# Mutations in a nanobody modelled against a DUF3240 family protein

The starting design was a 125-residue nanobody, modelled against a helical surface of a DUF3240 family protein from Alphaproteobacteria.

Target sequence, possibly a single domain: MGAALCKLTLIYPPASEESLLAVIDELEPALPGFTTLKCDGHGAGFAHASPSERVRGRAERRCLMTVLPEAQAQTLLLTIKQEAPIPSLMYWIEPVNAAGRLQ

Starting nanobody: QVQLVESGGGVVQTGDSLMLSCTVSGHTSNIFAMGWFRQTPRKQREFVAAIDSKTDFTIYGNSVKGRFTVSRDNAKNMVYLRMNSLKPEDTAVYFCAVLVRRPGRKLRLGQYDYWGQGTQVTVSS

Predicted complex (target, then binder):
């Protein structure tokens, strides 16, 4: 049963990454792979930011990206919501035309 | 065991609305999420919508976002799919499904544990 692929992107506070990765480690099947980045978030949603982050108007964040079938992305979001509630977690999903390993 | 029975399917015209219902019975205490999927004979099963068991957090497939709404009634063990602005491409067999949390087992990703028999929705042009 092949399924439409999508890219799931999660943006979250660095302090929450261990909890997020613990949920990911509990999944079956395992994610085929994912990438994390260090980034700064700008704009609204600083309720859990440190005082210095609030003064600067930006917050240190981590970004996790993974490509997977859409149904799996949806299940992963529900799983994170219930198993690792992370304040200020942002997500989005993008369609993916094709993805694969070259070698 | 969990049993799922869908109802509310039928033949409608483009632009119409329809509401599907799913009765969930049996051993329901471990239900983690409830979802809707759809299938046509020539395509793979497509995710439509899901709702979690605790917070009513909802997630929609891209093709139905903005048009469909999933909801549930905890007291009646029911889950609903309201489908607005129906199009001929929404024609499919719609399945209700649940994901259960099994203590001591890994969380199943993308594989819902129990499925109904399906209800046909046909949208005429």
């Amino acid at each position: 049963m092949g399924a439409a692929l999508c890219k799931l992107t999660l943006i979250y506070p660095p302090a929450s990454e261990e909890s997020l990765l613990a949920v990911i480690d509990e999944l079956e099947p395992a994610l085929p792979g994912f990438t994390t980045l260090k980034c700064d978030g700008h704009g609204a949603g600083f309720a859990h930011a440190s005082p210095s982050e609030r003064v600067r108007g930006r917050a240190e964040r981590r970004c996790l990206m993974t490509v997977l079938p859409e149904a799996q992305a949806q299940t992963l979001l529900l799983t994170i919501k219930q198993e690792a509630p992370i304040p200020s977690l942002m997500y989005w999903i993008e369609p993916v035309n094709a993805a694969g390993r070259l070698q | 065991q969990v049993q799922l029975v869908e109802s509310g399917g039928g033949v409608v015209q483009t632009g119409d609305s329809l509401m599907l219902s799913c009765t969930v019975s049996g051993h329901t205490s471990n239900i983690f999420a409830m979802g809707w999927f759809r299938q046509t004979p020539r395509k793979q099963r497509e995710f439509v919508a899901a709702i979690d068991s605790k917070t009513d957090f909802t997630i929609y497939g891209n093709s139905v976002k903005g048009r469909f709404t999933v909801s549930r009634d905890n007291a009646k063990n029911m889950v609903y799919l309201r489908m607005n602005s129906l199009k001929p491409e929404d024609t499919a067999v719609y399945f209700c499904a649940v994901l259960v949390r099994r203590p001591g087992r890994k969380l199943r990703l993308g594989q819902y544990d129990y499925w109904g028999q399906g209800t046909q929705v046909t949208v005429s042009s």

Numbering runs sequentially along each chain, without an antibody scheme. Nanobody F32 in CDR1, framework F47, and CDR2 residues including F57 and I59 lay along the target helix spanning A71 to E83. In CDR3, R101 formed a salt bridge with target E83, while the backbones of L107 and L109 hydrogen-bonded to target E26 and E28, where another helix ends in a loop.

All structures and binding changes were computed, and none was checked experimentally. Each step mutated the best nanobody so far, the incumbent, and was compared with it.

## Step 1: D52→F + R101→H

This pair was far inferior by the score. D52 in CDR2 had rested against target Q82, and R101 had paired with target E83. The variant could not be placed confidently. Phenylalanine may have crowded the helix, and mostly neutral histidine would replace a salt bridge poorly.

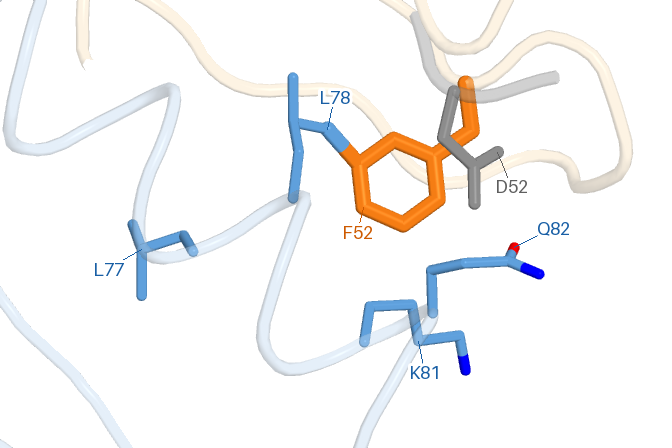
D52→F beside target L78, K81 and Q82, with the old side chain gray, the new one orange and target residues blue. Throughout, dashed lines are the polar contacts of just the one model drawn; some don't hold up in repeat predictions, and the text doesn't count them.

## Step 2: F32→Q + L109→R + Y112→N

These mutations were predicted to destabilize the complex greatly. F32 had covered target L78, T79 and Q82, and L109 had nestled among target L27, Q72, T75 and L76; Y112 in CDR3 was peripheral. No reliable pose emerged, plausibly because hydrophobic anchors had become polar or charged.

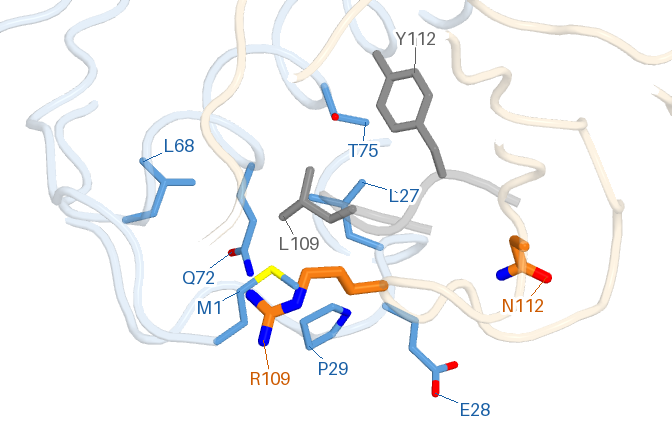
L109→R + Y112→N laid onto the earlier pose, near target L27, Q72 and T75.

## Step 3: K54→N + Y112→P

The variant was inferior by the score. K54 in CDR2 had leaned on target Q82, whereas Y112 only grazed target T75 and L78. The new binding position was uncertain. Such light contacts explain little, although proline may have distorted CDR3.

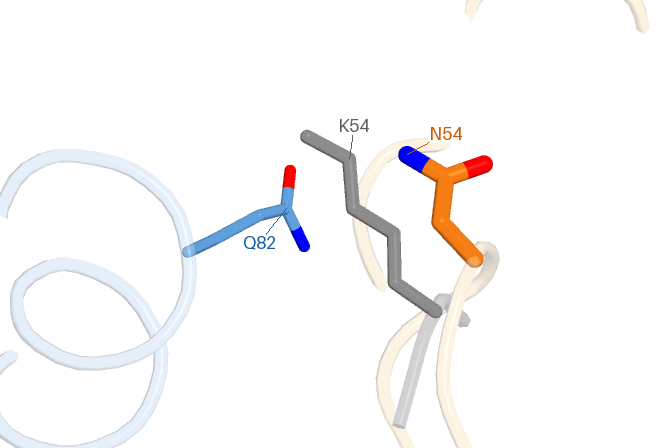
K54→N beside target Q82.

## Step 4: I59→D + L99→S + L109→S

A large destabilization was predicted. I59 had packed against target Q74, L77 and L78, while L99 in CDR3 scarcely reached target T75. No dependable pose was found. Aspartate suits a leucine-rich surface poorly, and serine would probably leave the space around nanobody position 109 unfilled.

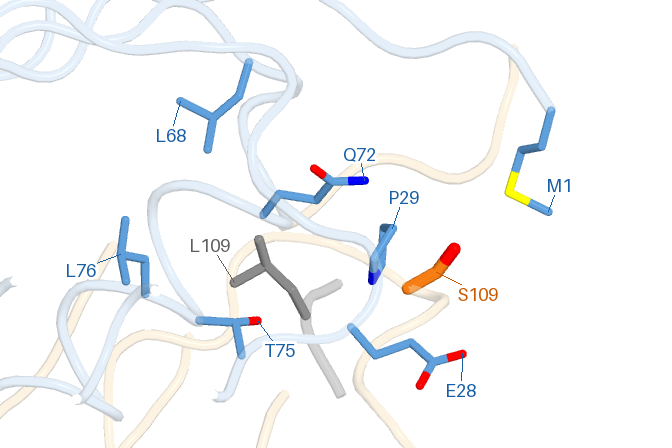
L109→S laid onto the earlier pose, near target Q72, T75 and L76.

## Step 5: T55→V + L99→I

This pair was superior by the score and became the incumbent. V55 in CDR2 met target K81 as threonine had, and I99 still only brushed target T75. Valine may suit the hydrocarbon stem of lysine better, but these similar contacts leave the gain largely unexplained. Elsewhere, nanobody F57 reached target L77, L107 reached target L27, and D52 exchanged packing for a hydrogen bond with target Q82.

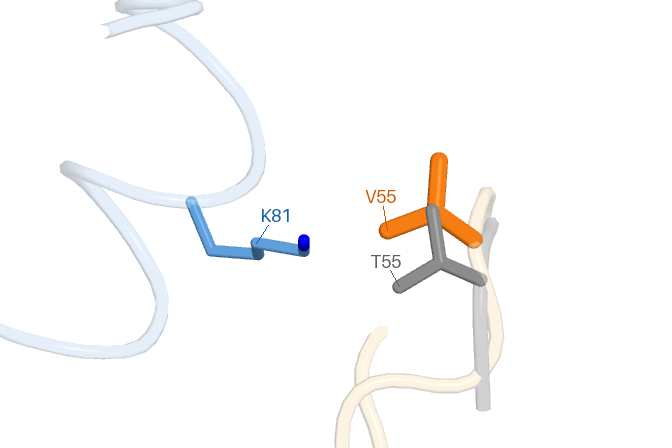
T55→V beside target K81.

## Step 6: D52→S + I59→Q + L109→V

Together these were predicted to destabilize the complex. S52 lacked aspartate's hydrogen bond to target Q82. Q59 hydrogen-bonded to target Y91 but left L77 and L78. V109 retained the backbone bond to target E28 while losing contact with Q72 and L76. New polar contacts, including CDR2 backbone bonds to target Q82, apparently did not repay the lost packing.

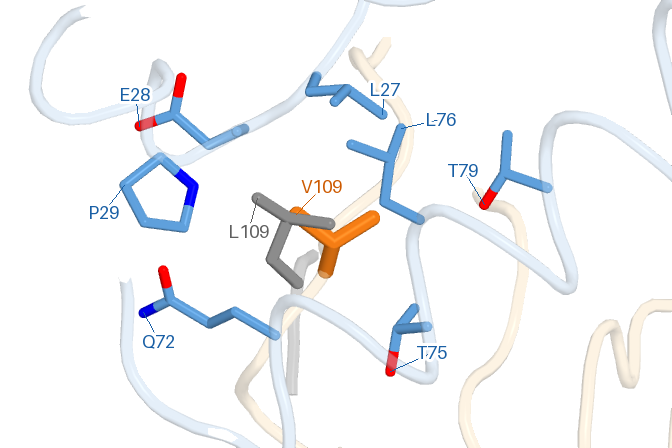
L109→V among target L27, Q72, T75 and L76.

## Step 7: F32→Y + L109→Y

The double tyrosine variant was inferior by the score. Y32 added hydrogen bonds to target E83 and the T79 backbone but left L78. Y109 extended to target P29 and L31, hydrogen-bonding to the P29 backbone, but left L76. Each traded away a leucine contact, which may have mattered more than the added bonds.

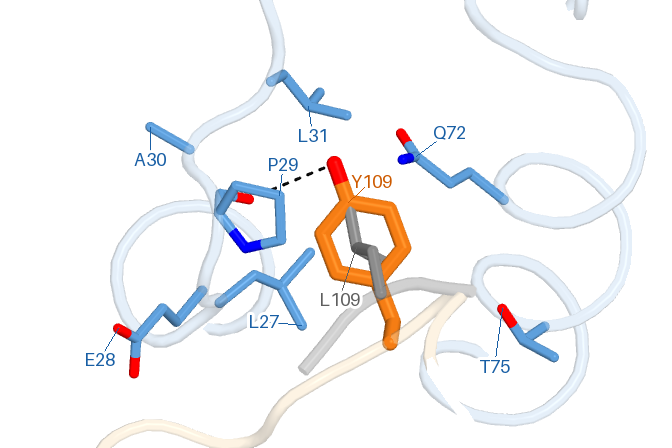
L109→Y near target L27, P29, L31 and T75.

## Step 8: F32→L + L107→F

These mutations were predicted to stabilize the complex and were carried forward. F107 preserved the backbone bonds to target E26 and E28 and, though it left L27, packed against E26, T79 and E83. L32 kept target L78 and Q82 but lost T79 and the backbone bond to Q82. The ring bridging both target helices was a plausible source of the gain, though it was not tested alone.

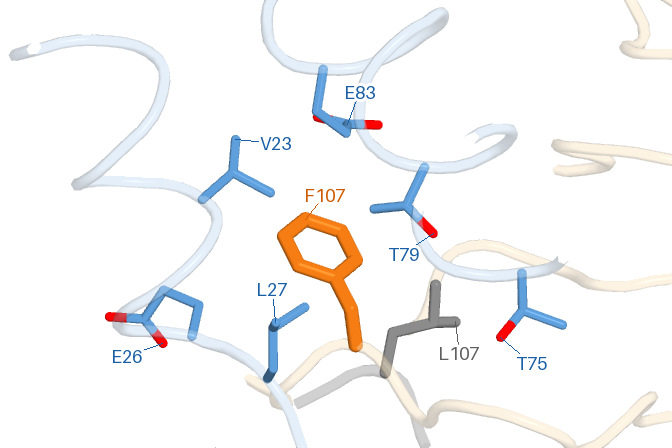
L107→F among target V23, E26, T79 and E83.

## Step 9: L32→F + A33→I + D52→T

Superior by the score, this variant became the incumbent. The restored F32 packed against target T79, Q82 and E83 and regained its backbone bond to Q82. I33 in CDR1 reached target T75 as well as L78, which alanine had touched. T52 traded a hydrogen bond for packing on target L78 and Q82.

The backbones of nanobody S53 and K54 also bonded to target Q82, and F107 reached target V23. A closer fit seemingly outweighed the loss of R101's bonds to target Q82 and E83.

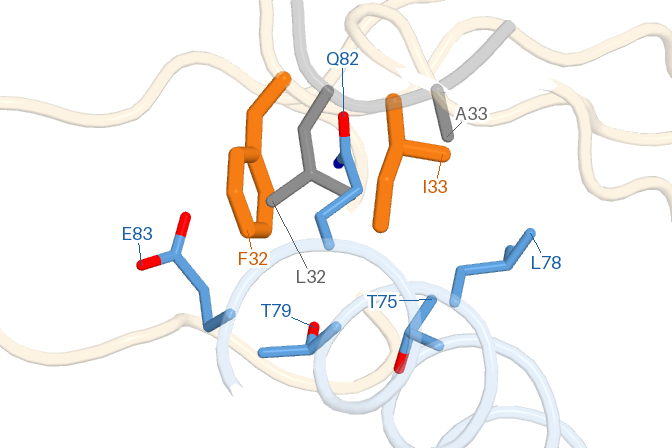
L32→F + A33→I against target T75, L78, T79, Q82 and E83.

## Step 10: F32→Y + K106→L + L109→E

This combination was predicted to destabilize the complex severely, and it yielded no trustworthy pose. K106 in CDR3 had lain along target E26, L27 and E28. Removing its positive charge while putting glutamate in L109's partly hydrophobic site probably suited this acidic region poorly. The effect of adding a hydroxyl to F32 could not be separated.

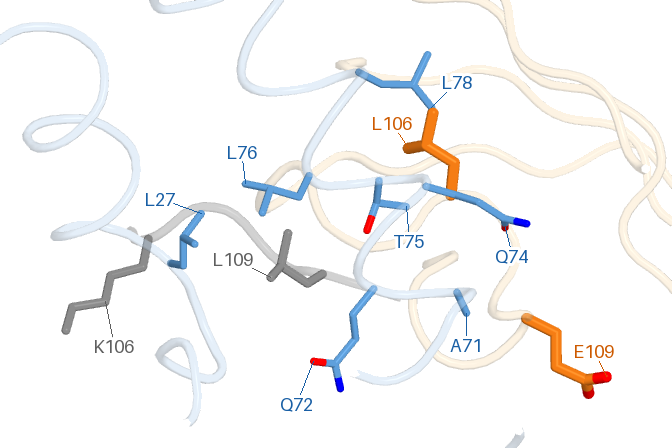
L109→E + K106→L laid onto the earlier pose, near target L27, Q72, T75 and L76.

## Step 11: F57→L + K106→F + F107→R

By the score, this variant was far inferior. F57 had covered target L77, L78, K81 and Y91, and F107 had spanned both target helices. Its placement was unresolved. Losing these broad aromatic contacts may have been costly, as may removing K106's charge beside target E26 and E28.

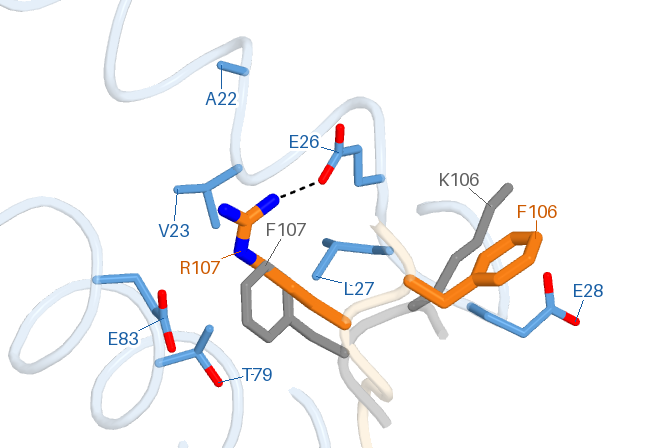
F107→R + K106→F near target V23, E26, E28 and E83.

## Step 12: I59→T + F107→N + R108→H

Strong destabilization was predicted here. N107 kept the backbone bonds but packed only on target T79, abandoning V23, E26, L27 and E83. T59 preserved isoleucine's contacts and hydrogen-bonded to target Q74, while position 108 in CDR3 remained marginal. The missing ring seemed the likeliest cause, although nanobody I33 and G110 also lost their contacts with target T75.

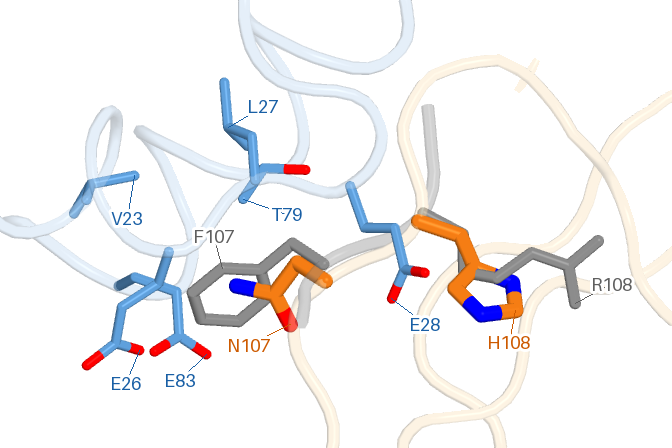
F107→N + R108→H near target V23, E26, E28 and T79.

## Step 13: L109→G + G110→F

The pair proved inferior by the score. G109 lost all of leucine's packing but kept the backbone bond to target E28 and took over G110's bond to target T75. F110 lay against target P29, A71 and Q72, and nanobody I33 lost target T75. Neighbouring bulk apparently could not replace the leucine.

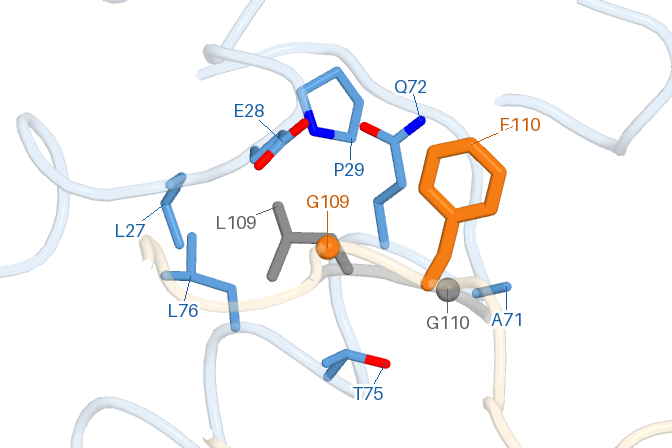
L109→G + G110→F near target L27, P29, A71, Q72 and T75.

## Step 14: F107→I + G110→T

These mutations were predicted to destabilize the complex. I107 retained the backbone bonds and packing on target E26 and T79 but no longer reached V23, L27 or E83. T110 touched target P29 and Q72, forfeiting glycine's backbone bond to T75. Either loss could have contributed, and the return of R101's salt bridge to target E83 did not compensate.

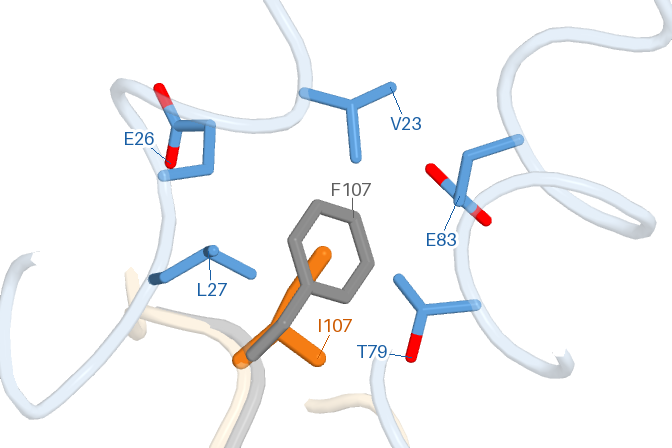
F107→I among target V23, E26, L27, T79 and E83.

## Step 15: F32→H + T52→Y

The result was far inferior by the score. F32 and T52 had both packed against target Q82, and the variant could not be positioned reliably. Histidine offers less hydrophobic surface, while tyrosine, like phenylalanine in step 1, may have been too large for nanobody position 52.

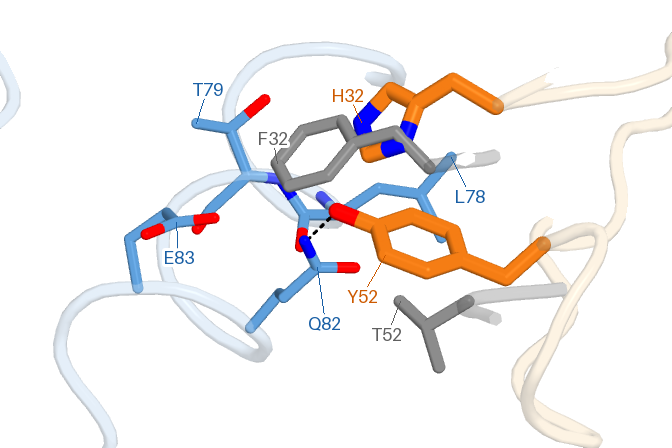
T52→Y + F32→H near target L78, T79, Q82 and E83.

## Step 16: A50→T + I51→V + V55→M

These CDR2 mutations left the score essentially unchanged, so the incumbent stayed. T50 packed on target L78, which alanine had only skimmed, and position 51 remained peripheral. M55 lost steady contact with target K81, which nanobody T52 picked up. The extra packing may have offset the loss of the S53 and K54 backbone bonds to target Q82.

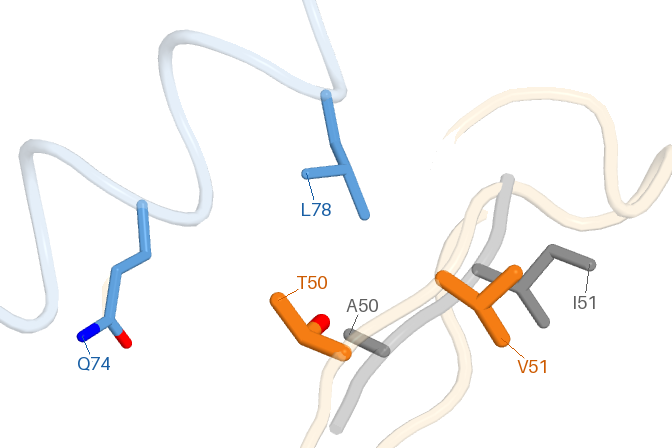
A50→T + I51→V near target Q74 and L78.

## Final design

The step 9 variant was the best overall, far superior to the start by the score and with a confidently modelled interface. It carried A33→I + D52→T + T55→V + L99→I + L107→F, with F32 restored.

Final nanobody: QVQLVESGGGVVQTGDSLMLSCTVSGHTSNIFIMGWFRQTPRKQREFVAAITSKVDFTIYGNSVKGRFTVSRDNAKNMVYLRMNSLKPEDTAVYFCAVIVRRPGRKFRLGQYDYWGQGTQVTVSS

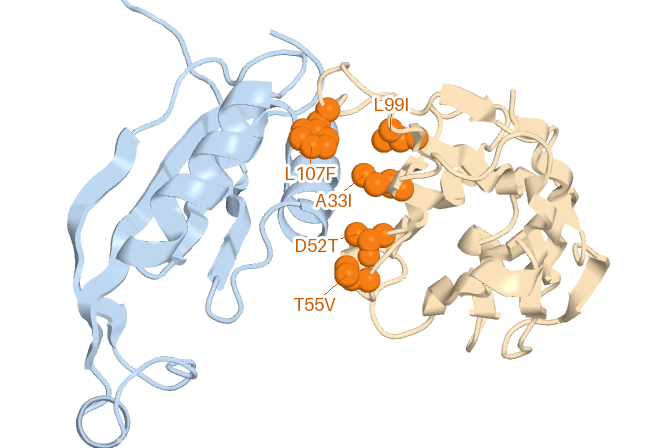
The final complex, with the target pale blue, the nanobody pale orange and side chains differing from the start as orange spheres.

## What the predictions favor

Because mutations always came in groups, preferences at individual positions remain inferences. The predictions favored hydrophobic cover along the target helix from Q74 to E83, supplied by nanobody F32, I33, F57 and I59, with compact threonine at 52 and backbone bonds to target Q82. In CDR3, they favored phenylalanine at 107 bridging the helices, leucine at 109 beside target L27 and L76, and glycine at 110. Lysine at 106 and backbone pairing with target E26 and E28 completed the site.

The predictions argued against aromatic bulk at nanobody position 52, polar replacements at 32, 59 or 107, and every substitute tried for L109. Extra hydrogen bonds or a salt bridge generally failed to make up for lost hydrophobic packing on this target.